The target is bacterial arsenate reductase.

Target sequence: MITIWHNPRCSKSRQTLALIEGKGDITVRRYLDDAPSLEDIEKVQSLLGVKAVDMMRPKEARFRELGLSKTADEATLLAAMAANPILIERPIVISSSAAAIGRPPEAVLDIL

Starting minibinder sequence: GPSPEEDLQLTFNKEGKLTIKLIGVPKKHEAAVLKRVVELYRKLRKGPGTPLSKEDREIYRREMYEFYRKLAAQ

In silico complex, binder last:
Amino acid sequence: MITIWHNPRCSKSRQTLALIEGKGDITVRRYLDDAPSLEDIEKVQSLLGVKAVDMMRPKEARFRELGLSKTADEATLLAAMAANPILIERPIVISSSAAAIGRPPEAVLDIL
Amino acid sequence: GPSPEEDLQLTFNKEGKLTIKLIGVPKKHEAAVLKRVVELYRKLRKGPGTPLSKEDREIYRREMYEFYRKLAAQ
Repeated sequence: MITIWHNPRCSKSRQTLALIEGKGDITVRRYLDDAPSLEDIEKVQSLLGVKAVDMMRPKEARFRELGLSKTADEATLLAAMAANPILIERPIVISSSAAAIGRPPEAVLDIL
Repeated sequence: GPSPEEDLQLTFNKEGKLTIKLIGVPKKHEAAVLKRVVELYRKLRKGPGTPLSKEDREIYRREMYEFYRKLAAQ
């Protein structure tokens, strides 16, 4: 089972989905409409092996509106993504044992 | 004043996972609320990826809304 956290308005998200279609059973999660839970985000962070800020979009206006900084504590950044899914970097491709951010899109092929 | 549930929605979905909505939380309090949301959740959780028991979910909601109520009164 492969899941993609997908934004159809994002070209890299569309390119990534096109690359993985046909590689197995794909579940498309439109994470802006179906917000990931705190547990979903924690699991994906663990699979990515990154700091919370490195799976976020700090240039997004909502980041500044919340008073966040790139050095904010991990707990605050994780909660911010759960409450504001626009802050989550996309796309993210997730398997049972690994995850990758599709930037560039081809990077996700390493975890399939 | 307004009930905390109108400003801050803390729900556990079908899988027992926490979902969070900041509906009416004042901007000045948003960061403090977000920090407390995760800190308290992790304090009550028995381990990573382990859903809170039904009893601990009630404790979580009660303590979070008490925190928010006190924060909003400042």

All structures and binding effects described here are computed, not measured.

The first variant of the binder is p.Ile23Pro + p.Tyr41Arg + p.Thr50Ser. Helix residue Tyr41 rests against target Leu38 and Glu39 and hydrogen-bonds to the latter; the two loop residues make no steady contact. Against the starting design, the predicted outcome is a loss. Arg41 forms salt bridges with target Glu39 and Glu42, but binder Arg42 loses its own bridge to Glu42. No single substitution can be blamed, and the start remains the working design.

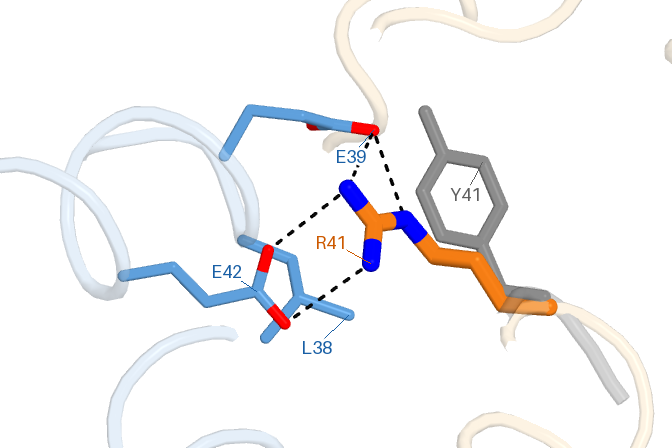
The p.Tyr41Arg site, with the old side chain gray, the new one orange, and target Leu38, Glu39 and Glu42 blue. In every panel, a dashed line is a polar contact in that particular model; the text counts only contacts that most of the models share.

In p.Leu18Arg + p.Lys35Arg + p.Arg45Met, strand residue Leu18 starts with backbone hydrogen bonds to target Leu38 and Glu39, Lys35 grazes target Asp73 and Thr76, and Arg45 pairs with target Glu42. Predicted binding falls sharply. No reliable complex emerges, though methionine could not keep that charge pair.

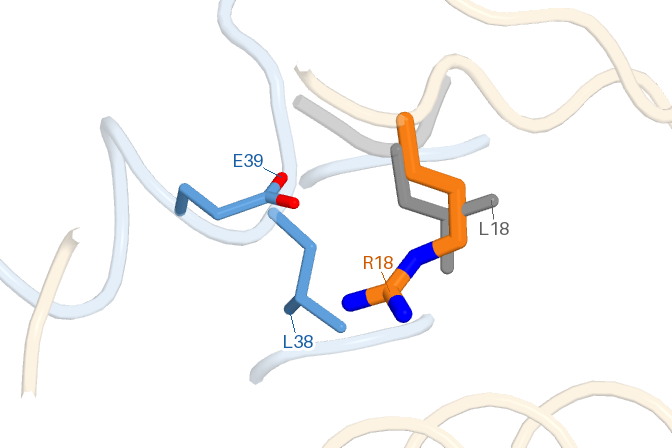
Binder p.Leu18Arg beside target Leu38 and Glu39.

Next, p.Leu18Phe alone changes the residue whose backbone holds target Leu38 and Glu39. According to the prediction, the binder holds the target less well. Phe18 keeps both bonds and adds packing against Leu38, but binder Leu22 and Tyr41 lose packing on target Ala83 and Glu39, respectively. The ring may nudge the binder out of place.

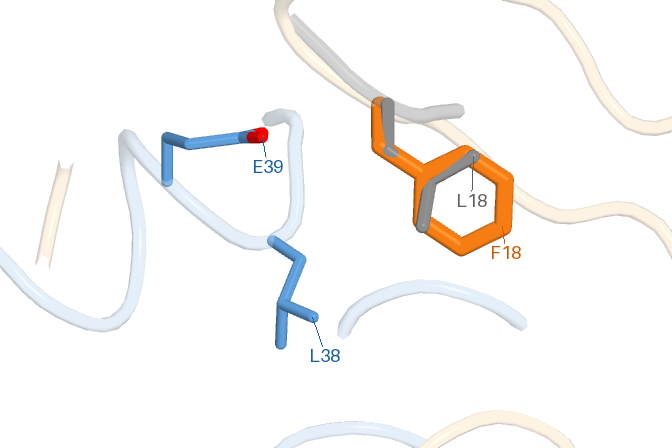
Binder p.Leu18Phe with target Leu38 and Glu39.

The substitution p.Arg45Tyr replaces the loop arginine paired with target Glu42. Predicted affinity goes down. Tyr45 finds no lasting contact, which suggests that the positive charge is useful here.

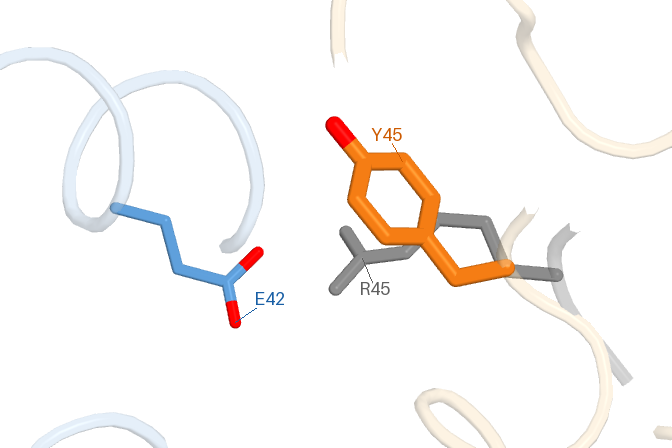
Binder p.Arg45Tyr near target Glu42.

The variant p.Leu18Phe + p.Glu30Leu + p.Leu34Tyr alters the bonded strand and two helix residues: Glu30 touches target Arg62 and Leu66, and Leu34 lies against target Leu66, Ala79 and Ala80. The computed result is a loss relative to the working design. Tyr34 hydrogen-bonds to target Asn84, but the Arg62 salt bridge and both backbone bonds of binder position 18 disappear, probably outweighing the addition.

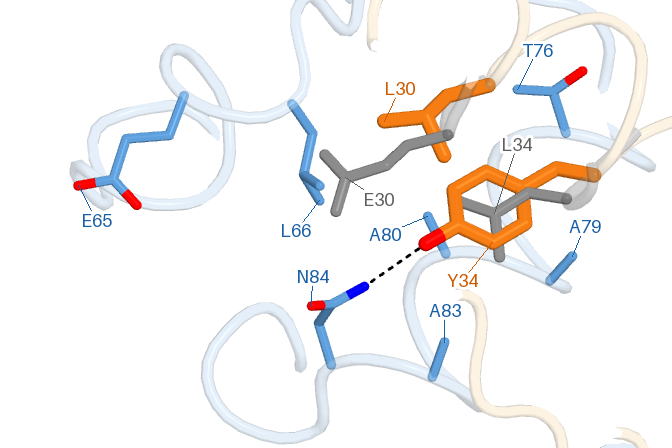
Binder p.Leu34Tyr and p.Glu30Leu among target Leu66, Ala79, Ala80 and Asn84.

With p.Leu18Phe + p.Tyr41Glu + p.Arg42Asp, the affected residues are two that contact target Leu38 and Glu39 and one that bridges to target Glu42. Modelled binding drops steeply, with no dependable placement. The new carboxylates are likely repelled by the target's glutamates.

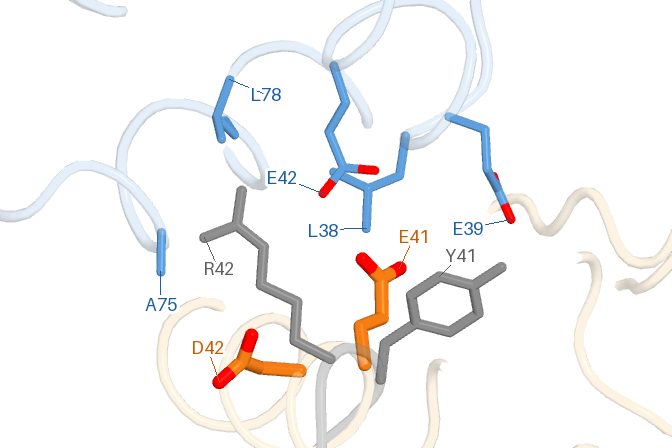
Binder p.Tyr41Glu and p.Arg42Asp, overlaid on the earlier pose, near target Glu39 and Glu42.

In p.Lys17Val + p.Lys27Met + p.Leu34Met, strand residue Lys17 begins paired with target Asp40, Lys27 brushes target Glu65, and Leu34 covers target Leu66, Ala79 and Ala80. The binder is predicted to hold on far less well. No convincing complex forms; losing the Lys17 charge is one plausible cause.

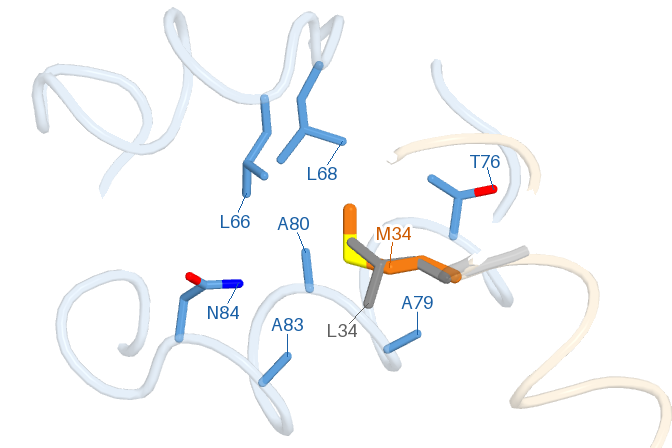
Binder p.Leu34Met facing target Leu66, Ala79 and Ala80.

The variant p.Ile20Gly + p.Lys27Arg + p.Val38Asn changes the same lightly engaged Lys27, along with Ile20, on target Ala83, and Val38, on target Leu38, Ala75 and Ala79. Expected affinity is far lower, and the binder's position becomes uncertain. Glycine removes a side chain and asparagine adds polarity, both probably poor matches for this nonpolar surface.

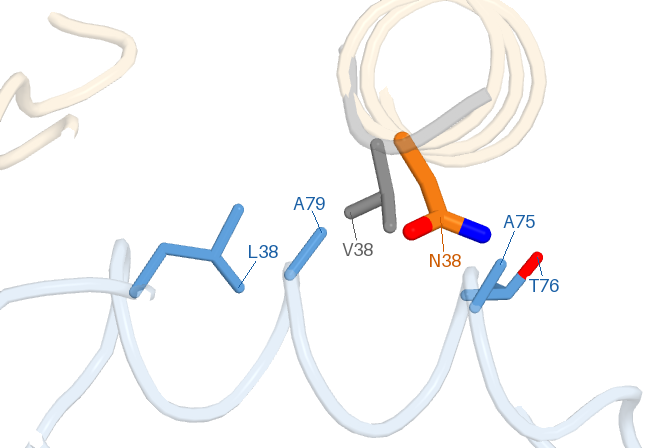
Binder p.Val38Asn, overlaid on the earlier pose, with target Leu38, Ala75 and Ala79.

Within the helix, p.Lys27Phe + p.Ala31Leu + p.Tyr41Arg replaces Lys27, near target Glu65, Ala31, skimming target Leu66 and Thr76, and Tyr41, on target Leu38 and Glu39. The predicted outcome is a gain, and this becomes the working design. Phe27 lies against target Arg62 and Glu65, Leu31 makes only light contact, and Arg41 bridges to target Glu39 and Glu42. Arginine suits that acidic patch, but it also appears in the first variant, so the credit belongs to the combination.

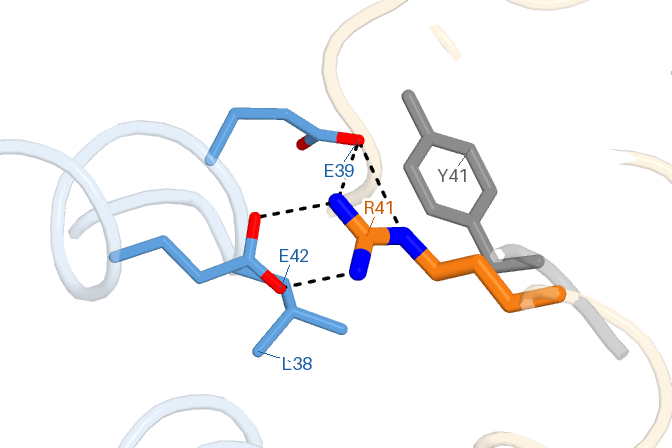
Binder p.Tyr41Arg with target Leu38, Glu39 and Glu42.

From there, p.Leu22Trp + p.Glu30Lys + p.Arg41Lys alters the partners of target Ala83, Arg62 and the Glu39/Glu42 pair, respectively. Predicted binding is far below the working design's, with no trustworthy arrangement. Lys30 would face the target's positive Arg62, so repulsion may contribute.

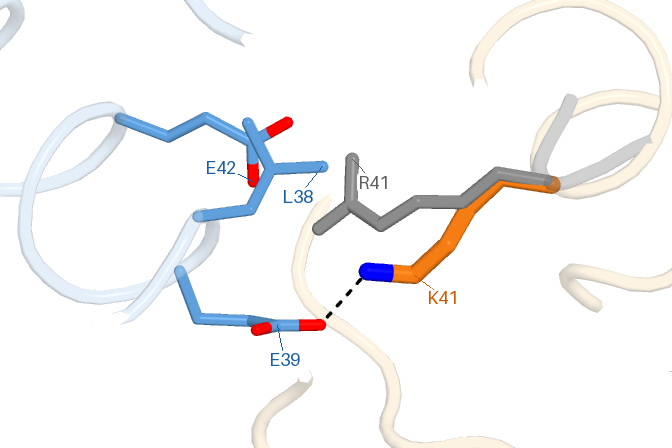
Binder p.Arg41Lys beside target Leu38, Glu39 and Glu42.

On its own, p.Glu30Tyr replaces the glutamate that pairs with target Arg62 and leans on Leu66. The prediction is a weaker hold. Tyr30 keeps Leu66 and hydrogen-bonds to target Asn84, but both it and binder Phe27 lose Arg62. The new bond apparently cannot make up for the salt bridge.

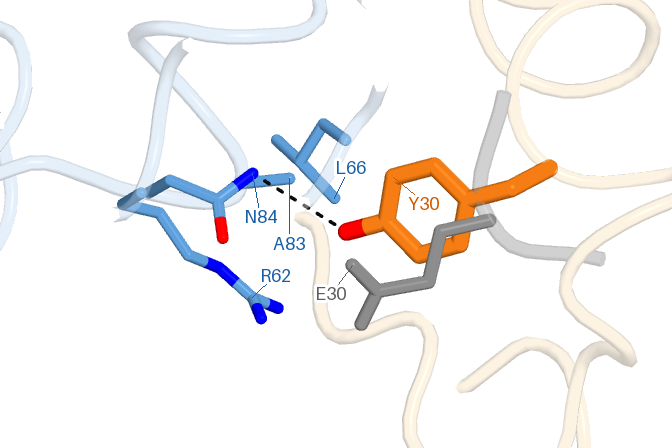
Binder p.Glu30Tyr among target Arg62, Leu66 and Asn84.

The variant p.Ile20Met + p.Leu34Gln + p.Val38Ala changes the residues covering the target's alanines: Ala83, the Ala79/Ala80 pair and Ala75, respectively. Computed affinity falls a long way. Without a reliable structure the cause is unclear, though polar glutamine facing methyl groups is a reasonable suspect.

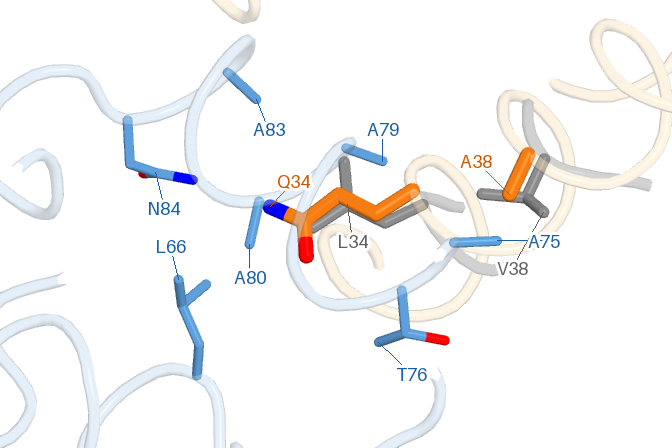
Binder p.Leu34Gln and p.Val38Ala opposite target Ala75, Ala79 and Ala80.

In p.Lys17Tyr + p.Leu18Asn + p.Arg41Glu, the outgoing residues supply salt bridges to target Asp40, Glu39 and Glu42, plus the strand's backbone bonds. The modelled outcome is a large loss, with no settled binding mode. Removing two positive charges and adding a negative one probably sets the binder against this acidic stretch.

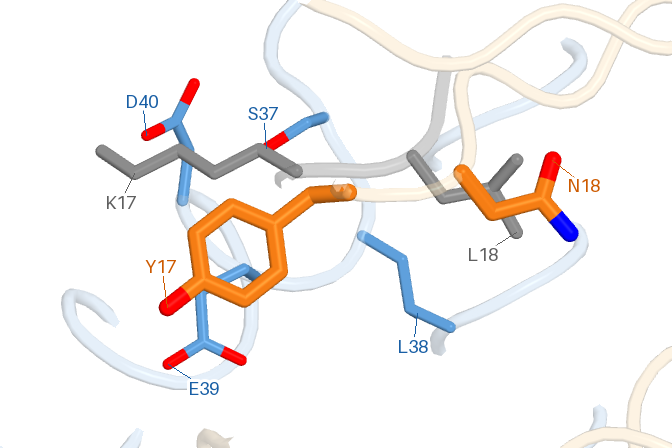
Binder p.Lys17Tyr and p.Leu18Asn along target Ser37 through Asp40.

The single substitution p.Ile20Arg changes the strand residue resting on target Ala83. Predicted binding plunges, and no credible complex remains. A long, charged side chain likely cannot be accommodated against this small nonpolar spot.

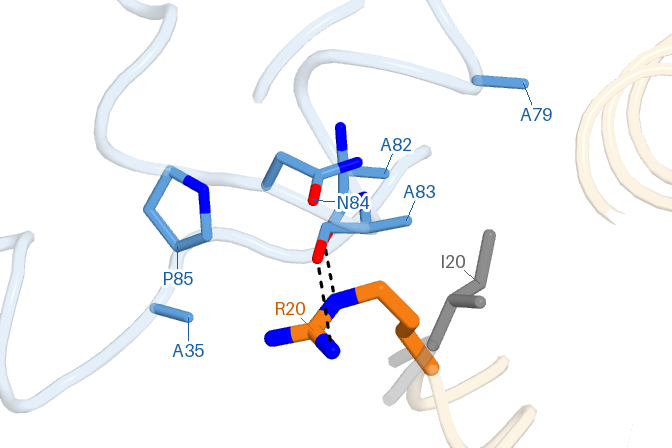
Binder p.Ile20Arg near target Ala79, Ala82 and Ala83.

Next, p.Val37Ala shortens a helix residue with no steady target contact. According to the prediction, the binder holds the target better, and Ala37 joins the working design. It makes no steady contact either, and binder Phe27 loses its packing on target Arg62, so contacts do not explain the gain. Alanine's greater preference for helices might.

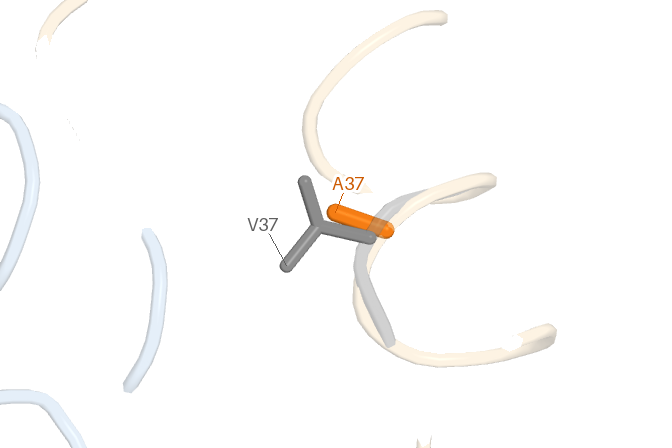
Binder p.Val37Ala, with no target residue close enough to draw.

The variant p.Leu18Lys + p.Leu31Trp + p.Leu34Met changes the backbone-bonded Leu18, along with Leu31, which skims the target around Gly67, and Leu34, on target Ala79 and Ala80. Expected affinity is sharply down, and the binder cannot be placed reliably. Tryptophan may be too bulky, although the three effects cannot be separated.

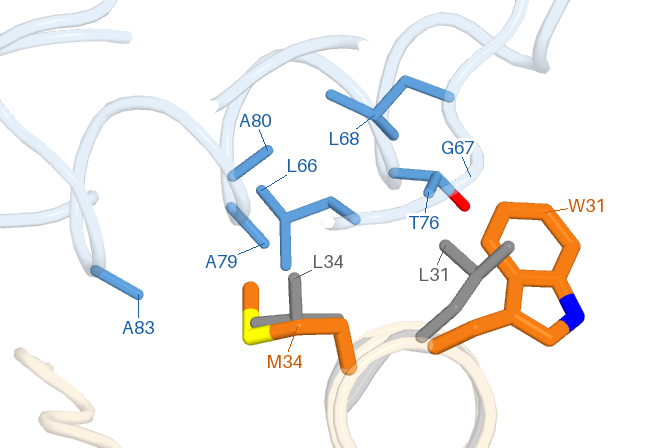
Binder p.Leu31Trp and p.Leu34Met, overlaid on the earlier pose, near target Gly67, Ala79 and Ala80.

Taken alone, p.Val38Ala trims the helix residue touching target Ala75. Compared with the working design, the predicted outcome is a large gain, and the substitution is kept. Ala38 meets target Ala75 and Thr76, binder Leu34 and Arg41 add packing on target Leu66 and Glu39, and the binder's Gly49 backbone hydrogen-bonds to target Glu42. The smaller side chain probably lets the helix settle closer. Its earlier appearance, beside Met20 and Gln34 and without Ala37, shows that a losing combination can contain a substitution useful elsewhere.

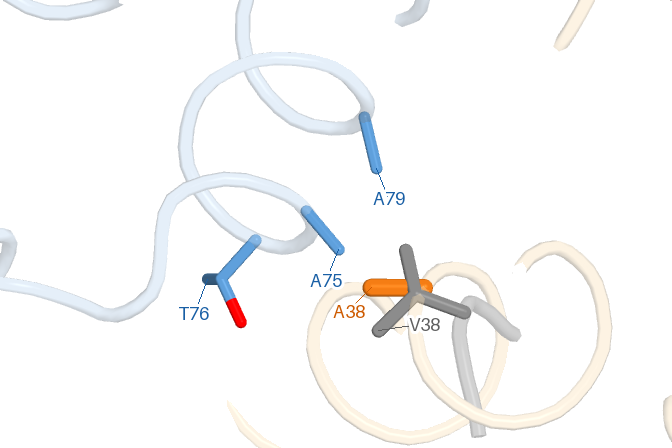
Binder p.Val38Ala facing target Ala75, Thr76 and Ala79.

In p.Glu30Phe + p.Ala38Val + p.Gly49Asn, the old residues engage target Arg62, the Ala75/Thr76 pair and Glu42, respectively. Computed binding is much weaker, leaving no dependable complex. Restoring valine while removing the Arg62 salt bridge probably harms both fit and charge pairing.

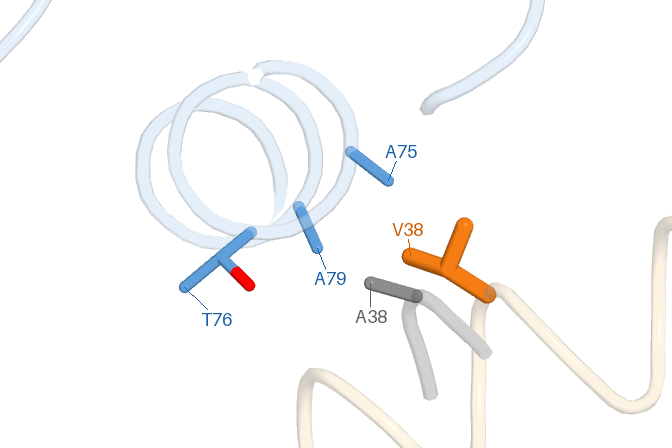
Binder p.Ala38Val facing target Ala75, Thr76 and Ala79.

The variant p.Lys17Arg + p.Leu31Phe + p.Gly49Leu enlarges the residues contacting target Asp40, Gly67 and Glu42, respectively. The binder is predicted to hold far more poorly, and its placement is unresolved. Charge is preserved, so crowding or an altered loop shape is the likelier cause.

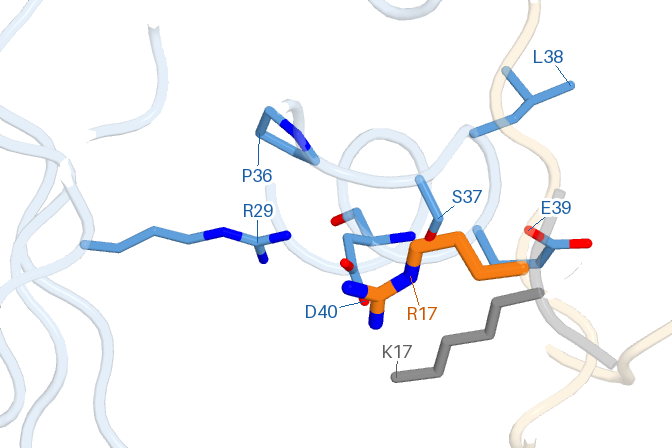
Binder p.Lys17Arg, overlaid on the earlier pose, near target Ser37, Glu39 and Asp40.

The best design overall carries p.Lys27Phe + p.Ala31Leu + p.Val37Ala + p.Val38Ala + p.Tyr41Arg. It is predicted to bind far better than the start, with a confidently modelled interface.

Final sequence: GPSPEEDLQLTFNKEGKLTIKLIGVPFKHELAVLKRAAELRRKLRKGPGTPLSKEDREIYRREMYEFYRKLAAQ

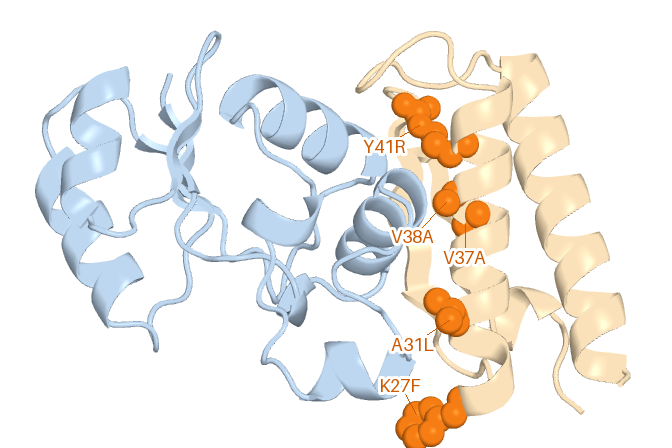
The whole final complex, with the target pale blue, the binder pale orange, and side chains that differ from the start as orange spheres.

The predictions favor positive binder side chains opposite the target's acids: Lys17 for Asp40, Arg41 for Glu39 and Glu42, Arg45 for Glu42 and, in the final model, Arg42 for Asp73. Binder Glu30 supplies the reverse pairing with target Arg62. Leucine is preferred at binder position 18, whose backbone bonds to target Leu38 and Glu39.

Over the target's alanine-rich surface and neighboring Leu66 and Gly67, they favor medium-sized nonpolar residues: binder Ile20, Leu22, Leu31 and Leu34. Alanine does better than valine at binder position 38, facing the target, and at 37, which has no steady contact.

They disfavor trading the salt bridges at binder positions 30 and 45 for tyrosine, phenylalanine at 18, and arginine at 20. Less certainly, since the evidence comes from combinations, they also argue against acids at 41 and 42, polar residues at 34 and 38, and extra bulk at 31 and 49.